Scientist: The target is an S-protein homolog from fabids, with the sequence MTVNITNEISGVNNQLTVHCKSGDDDLGVHKLPHLVSYTFTFRPNFWGSTLFYCKFQWSSWLHYFDIYKDSRDNLRCNQTLCLWIISEKGICMFNYDTKNYDYCYAWPLAK

The starting minibinder is MEKMKKRLQALLAAGEVGSEEERDQWAYDLERYEEMLRVAIKNGPFADPEKQRFYERKLREYREMIPLLREVLAEARARAAQ

Computed backbone of the complex, before any changes:
Amino acid sequence: MTVNITNEISGVNNQLTVHCKSGDDDLGVHKLPHLVSYTFTFRPNFWGSTLFYCKFQWSSWLHYFDIYKDSRDNLRCNQTLCLWIISEKGICMFNYDTKNYDYCYAWPLAK
Amino acid sequence: MEKMKKRLQALLAAGEVGSEEERDQWAYDLERYEEMLRVAIKNGPFADPEKQRFYERKLREYREMIPLLREVLAEARARAAQ
Repeated sequence: MTVNITNEISGVNNQLTVHCKSGDDDLGVHKLPHLVSYTFTFRPNFWGSTLFYCKFQWSSWLHYFDIYKDSRDNLRCNQTLCLWIISEKGICMFNYDTKNYDYCYAWPLAK
Repeated sequence: MEKMKKRLQALLAAGEVGSEEERDQWAYDLERYEEMLRVAIKNGPFADPEKQRFYERKLREYREMIPLLREVLAEARARAAQ
């Protein structure tokens, strides 16, 4: 399974800091300029509890998000590739059925 | 995992609680470890010996990390209430 995260935050101070972890791995801190991607590959565990979660920071904003869950994403990612885009409004995943980024989750207004 | 485990163990030994930024992150980590443990318990055990050994190692790792996170966060909450 591969996860790809693209920074689509626009405007000034648009560098995205990404820090992802799982139960097994700390993937470290990555700073992404606008339109740059971070990609990682893993093998889902056979008991269905694979969970990667990320901290996203830009400007004065900080948000946490579960970037991969077996129950939500294994089928949605066509069992191979989860494509995410991050913007000021939220985070959206590519839908292979519609060919659009329409699995969207809004950032909380306060945090 | 090993870096976070060592950090938490050192804090507990020193009677310390880390920074607020660290604790915010650790609160999120704790909920995720608890979820991973719940799902793992629900879906095991396994008959294949190789799968069972890997699964048991993961259970031990989750069970080791969760108390460390809980103890540090609980101590921090206790100090905030004083």

None of these binders has been made or assayed, and all structures and binding effects are predictions.

What does Y33H, in the binder's second helix, do?

Colleague: It is predicted to weaken binding greatly. Y33 rests against target G23, whose lack of a side chain lets a ring approach the backbone. The smaller, more polar histidine may cover that spot less well in this design, but the variant has no reliable docked position to check.

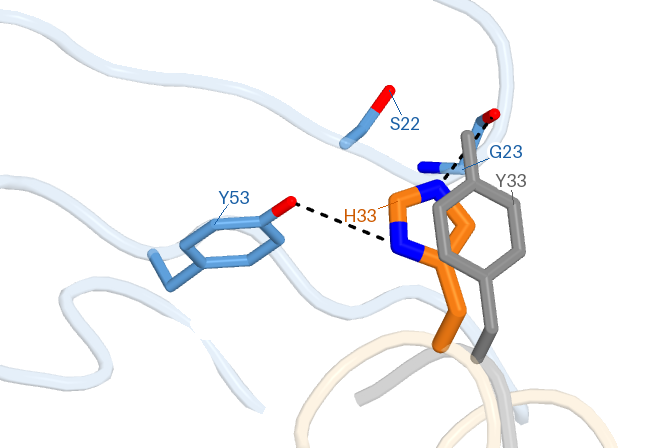
Y33H near target S22, G23 and Y53, with the old side chain gray, the new one orange and target residues blue. Each close-up shows one of several predicted models, with close polar atoms joined by dashes; some don't hold up in repeat predictions, and the text doesn't count them.

Scientist: And D29R, a turn earlier in that helix?

Colleague: That is expected to reduce affinity sharply. D29 forms a salt bridge with target K21, and both hydrogen-bonds to and packs against target Y53. The model cannot place the variant with confidence, plausibly because arginine puts a positive charge beside the lysine.

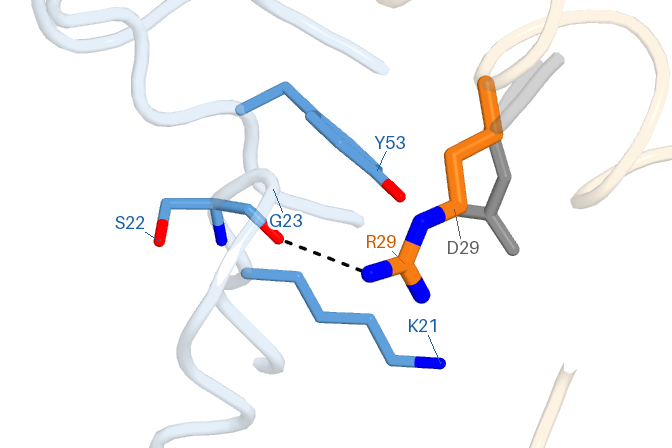
D29R with target K21, S22, G23 and Y53.

Scientist: What about D29P?

Colleague: It is predicted to bind worse, though the drop is smaller. Proline still touches target Y53 but makes neither the hydrogen bond nor the salt bridge, and binder D24 loses its hydrogen bond to target Y64, although some contacts appear elsewhere. Both replacements suggest that the negative charge at 29 matters.

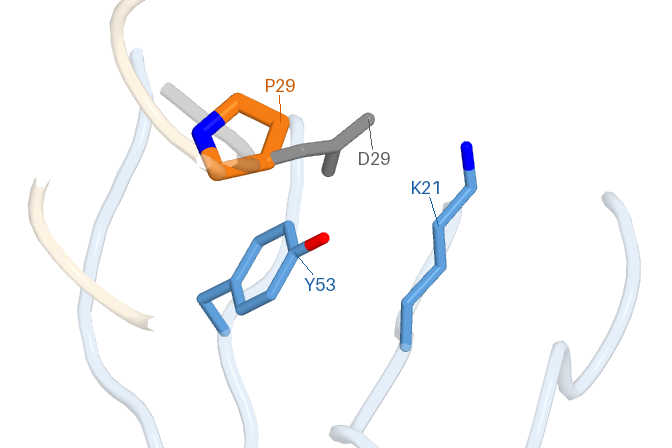
D29P beside target K21 and Y53.

Scientist: How does M1H/D24I/Q25I/Y62L fare?

Colleague: It ranks far lower, with no dependable binding geometry. In the baseline, binder M1 touches target G23, binder D24 and Q25 hydrogen-bond to target Y64, and binder Y62 grazes target W47 and S49. Isoleucine cannot reproduce the aspartate's hydrogen bond, but no single substitution can be blamed.

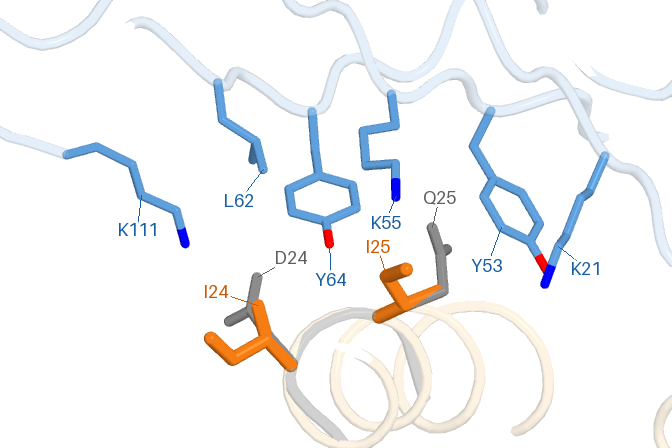
Q25I and D24I laid onto the earlier design's pose, near target K21, Y53, K55, L62 and Y64.

Scientist: In the third helix, what comes of F54Q/K58Q/L69I/E75R?

Colleague: The set is predicted to be very harmful. F54 packs against F46 and W47 in a target loop, while K58 lies on that tryptophan and pairs with target D24. Binder positions 69 and 75 make no lasting contact. Disturbing the loop contacts could be the cause, though the docking is too uncertain to tell.

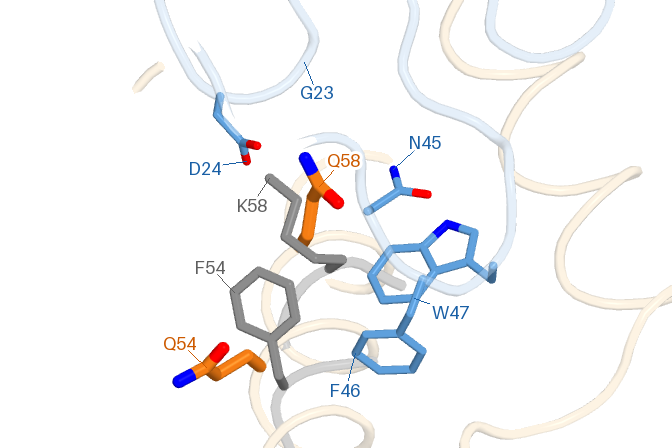
K58Q and F54Q laid onto the earlier design's pose, near target G23, D24, N45, F46 and W47.

Scientist: And M1I/D24E/N43D/Y55F?

Colleague: A large loss of affinity is expected, and no credible complex emerges. Besides altering the contacts with target G23 and Y64, this changes binder N43 and Y55, which both lie against target W47. N43 also hydrogen-bonds to that residue's backbone. Aspartate lacks asparagine's donor group, which is one possible explanation.

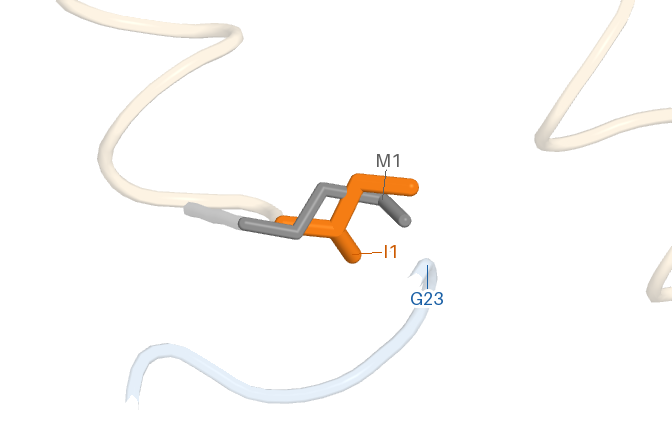
M1I next to target G23.

Scientist: What happens with M36S/V39S in the second helix?

Colleague: Binding is predicted to weaken severely. M36 covers target G23 and L51, and V39 sits against target S49. Serines are short and polar, so they probably leave this patch poorly filled. The variant finds no convincing placement, and the two effects cannot be separated.

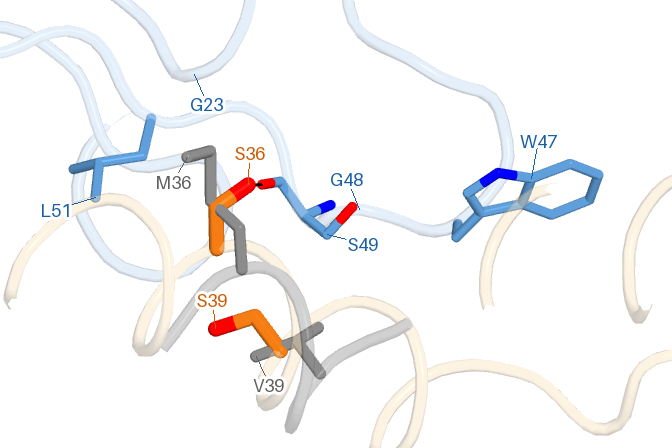
M36S and V39S with target G23, W47, G48, S49 and L51.

Scientist: How about D29E/Y33W/Y55V/Y62I?

Colleague: This also ranks far lower, without a trustworthy fit. Glutamate keeps the charge facing target K21 but reaches farther, and tryptophan adds bulk over target G23. Valine and isoleucine replace the rings near target W47. Any of these might spoil the shape match.

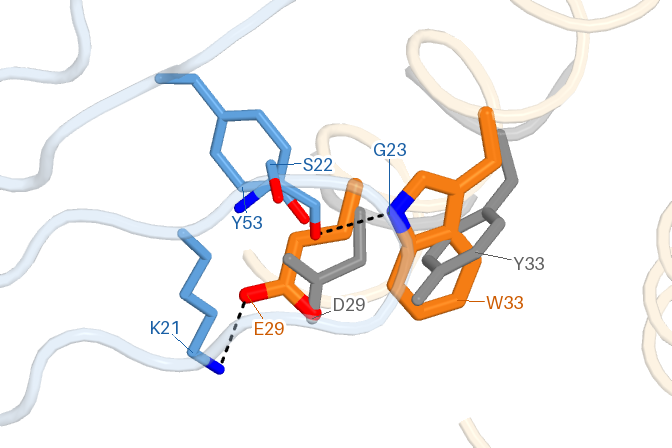
D29E and Y33W near target K21, S22, G23 and Y53.

Scientist: And E21L/D24T/K51L/Y55L?

Colleague: It is predicted to bind much worse. In the baseline, binder E21 only brushes target K55, binder D24 bonds to target Y64, and binder K51 and Y55 lie on target F46 and W47, respectively. Leucines might seem suited to those aromatic rings, but the variant's position is unresolved and the cause is unclear.

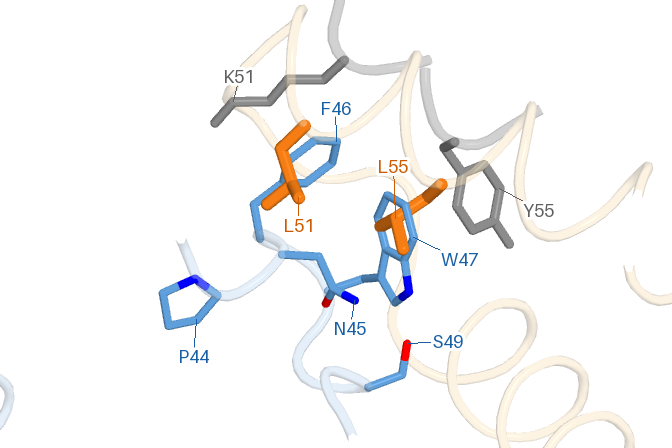
K51L and Y55L laid onto the earlier design's pose, near target P44, N45, F46, W47 and S49.

Scientist: What does L12A, in the first helix, do?

Colleague: It is expected to enhance affinity, and it becomes the baseline. Neither leucine nor alanine has a steady contact with the target. Elsewhere, binder E21 gains a salt bridge to target K55 and a hydrogen bond to target Q57, and binder M1 bonds backbone to backbone with target D24. Binder D24 loses its bond to target Y64. The smaller side chain may let the helices settle differently.

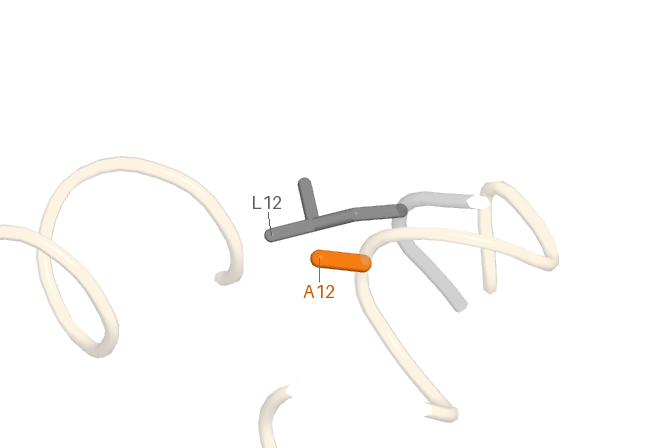
L12A, with no target residue close enough to be drawn.

Scientist: On that baseline, what about G15Q/Q25W?

Colleague: The pair is predicted to be harmless but no real help, so it is not kept. Position 15 is in a binder loop and stays clear of the target. Q25 has a backbone hydrogen bond to target Y64, whereas W25 spreads across target K21, Y53, C54, K55 and Y64. Either that packing adds little, or losing the flexible glycine offsets it.

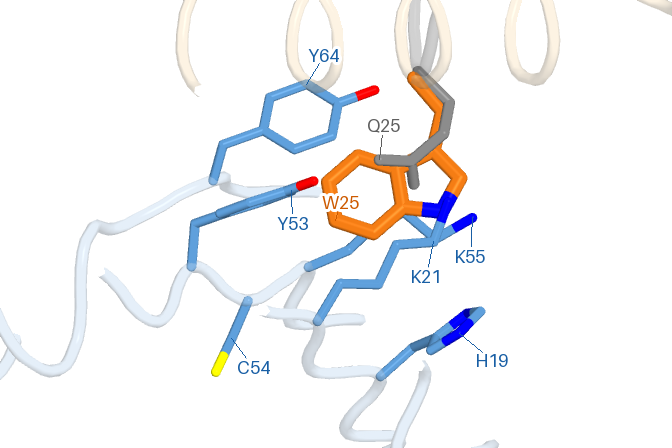
Q25W against target H19, K21, Y53, C54, K55 and Y64.

Scientist: And K51M alone?

Colleague: It is predicted to weaken binding considerably. Methionine packs against target F46 just as lysine does, so the contacts do not explain the drop. Lysine's charge may matter in some less direct way.

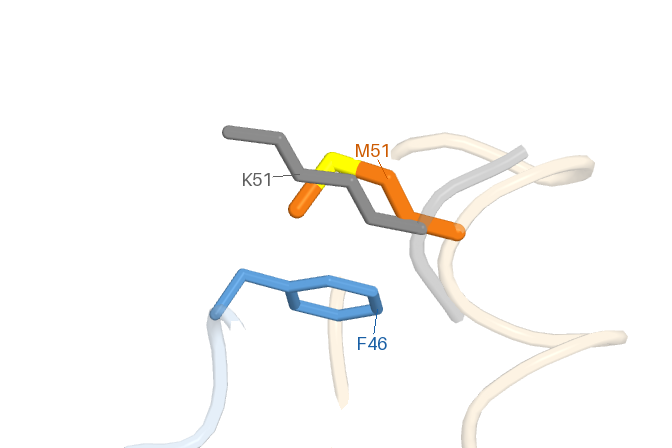
K51M beside target F46.

Scientist: How does V39I/Y62L compare?

Colleague: It ranks lower. In this baseline, V39 packs against target S49 and Y62 hydrogen-bonds to it, and neither replacement keeps a steady contact. Leucine has no hydroxyl to offer, and isoleucine may fit less neatly than valine. Contacts also rearrange elsewhere, with binder Y33 losing a hydrogen bond to the backbone of target G23.

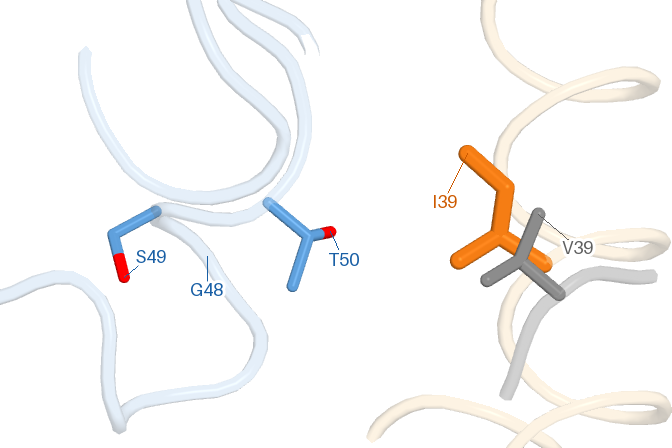
V39I near target G48, S49 and T50.

Scientist: What about Q25W/F54E?

Colleague: This pair is predicted to strengthen binding, and both substitutions enter the baseline. W25 again lies across the target's strands, now touching H19 as well, where its broad ring can meet tyrosine rings and the hydrocarbon stems of lysines. E54 keeps phenylalanine's contacts with target F46 and W47, so an aromatic ring seems dispensable there. Binder E21 loses its hold on target Q57 and L62. Neither substitution appears alone, so the credit cannot be divided.

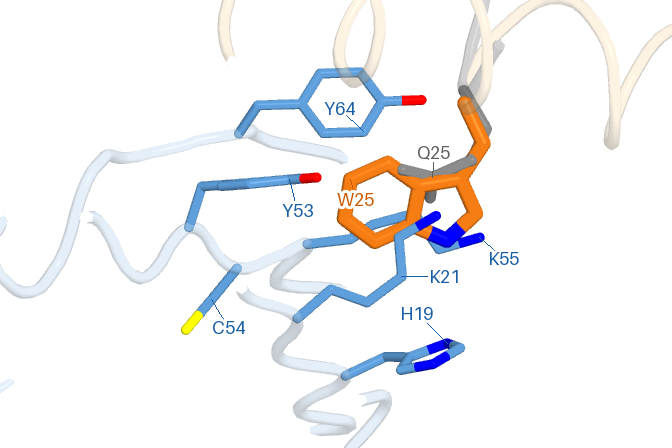
Q25W among target H19, K21, Y53, C54, K55 and Y64.

Scientist: What does G15Q/Y33H do now?

Colleague: Predicted affinity stays about level, and the baseline stands. Q15 remains away from the target, and H33 only skims target G23 and Y53, while binder E21 regains its contacts with target Q57 and L62. Since Y33H is so costly in the starting design, its effect seems to depend on the rest of the binder.

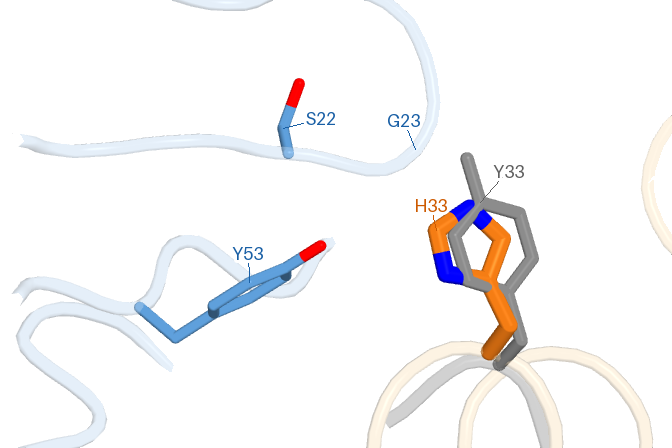
Y33H near target S22, G23 and Y53.

Scientist: And M1Q/D24N/Y33H/A76K?

Colleague: That combination is expected to reduce affinity substantially. H33 packs on target G23 and hydrogen-bonds to target Y53, but Q1 lets go of G23, and N24 merely touches target Y64 where aspartate bonds to it. K76 makes no steady contact. Binder F46, K51 and E54 all come away from the target's F46, which may account for some of the loss.

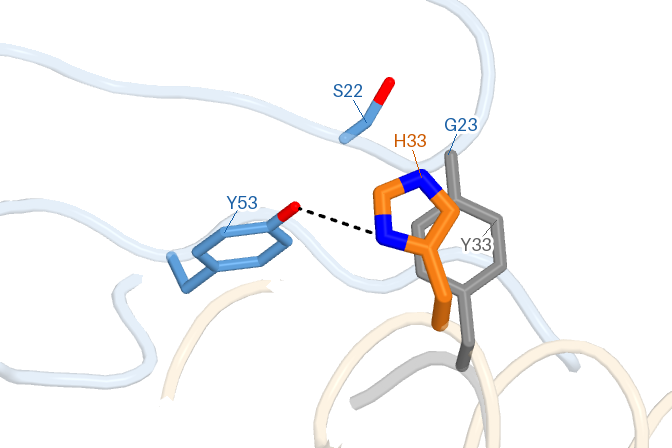
Y33H with target S22, G23 and Y53.

Scientist: What about Y28F/D29M/R32Q/M36Y, all in the second helix?

Colleague: It is predicted to be highly harmful, and the binder no longer docks convincingly. Y28 and R32 both pack on target Y53 and engage target D66, through a hydrogen bond and a salt bridge. The substitutions remove that hydroxyl and that charge, along with the charge facing target K21, and put a bulky ring by target L51. Together they probably dismantle the polar center of the interface.

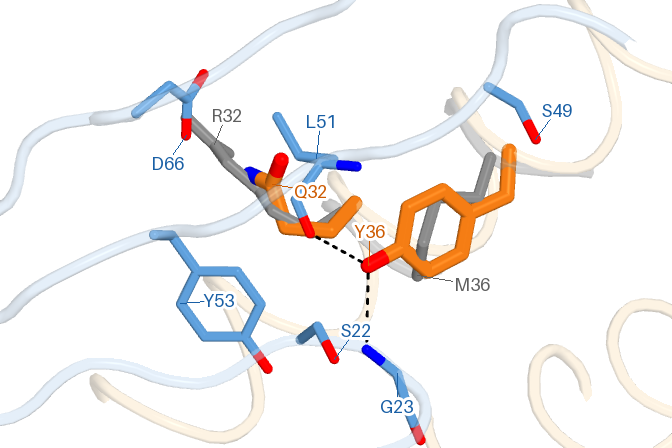
M36Y and R32Q near target S22, G23, S49, L51, Y53 and D66.

Scientist: How does E2K/A27E/Y33H/E61L fare?

Colleague: It is predicted to bind better, and the whole set carries forward. E61 sits close to the like-charged target D24, whereas L61 packs against target G23 and D24, probably relieving repulsion. H33 touches G23 and hydrogen-bonds to its backbone. K2 gains a backbone hydrogen bond with target D26, and binder M1 and K3 settle against the same acidic loop, which may favor lysine over glutamate nearby. E27 has no steady contact, and binder K58 loses its salt bridge to target D24. The gain belongs to the group.

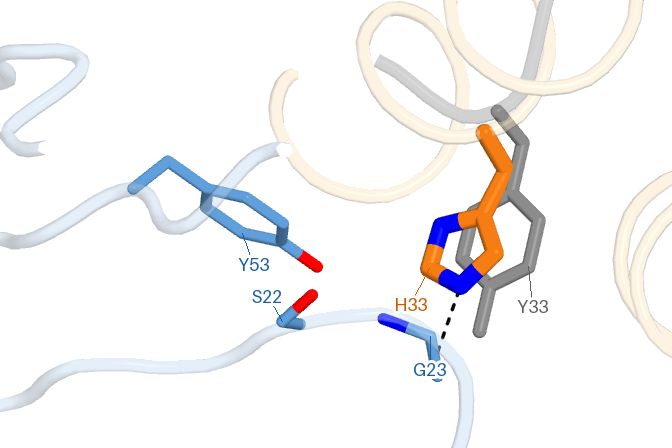
Y33H alongside target S22, G23 and Y53.

Scientist: And K2L/K3R/R32E/Y62A?

Colleague: It ranks lower and is not kept. The binder shifts, and L2 and R3 lose the lysines' contacts with target D24, D25 and D26. A62 cannot hydrogen-bond to target S49. E32 still touches target L51 and bonds to the backbone of target G23, but gives up target Y53 and the salt bridge to target D66. Placing an acid near that aspartate may contribute to the shift.

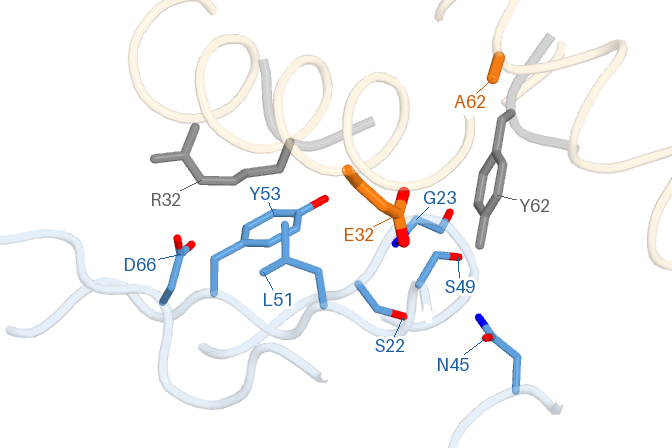
R32E and Y62A near target S22, G23, N45, S49, L51, Y53 and D66.

Scientist: Which design comes out best overall?

Colleague: The one carrying E2K/L12A/Q25W/A27E/Y33H/F54E/E61L, which has a confidently modelled interface and is predicted to bind far better than the start. Its sequence is MKKMKKRLQALAAAGEVGSEEERDWWEYDLERHEEMLRVAIKNGPFADPEKQREYERKLRLYREMIPLLREVLAEARARAAQ

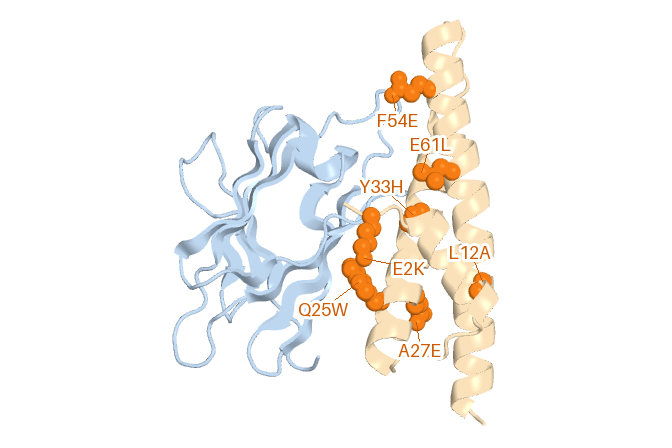
The final complex, with the target pale blue, the binder pale orange and side chains that differ from the start as orange spheres.

Scientist: So what does this target want from a binder?

Colleague: On the target's strands, the predictions favor matched charges surrounded by packing. Binder D29 pairs with target K21, binder R32 and Y28 engage target D66, and all of them lie against target Y53. Binder E21 pairs with target K55, W25 supplies a broad ring, and M36 gives nonpolar cover to target L51.

At the target's aromatic loop, they favor keeping binder N43, F46, K51 and Y55 around target F46 and W47, with V39 and the Y62 hydroxyl at target S49. At the acidic loop, target D24 to D26, they favor a positively charged binder N-terminus that makes backbone hydrogen bonds, and a nonpolar residue at 61. Histidine at 33 suits some backgrounds only, and alanine at 12 appears to help indirectly.

The predictions argue against removing or reversing the charge at 29, methionine at 51, and shrinking 36 and 39 together to serine. Variants that lose the arginine at 32 or the tyrosine at 62 also rank lower, although those changes, like most of the favored ones, come only in combinations.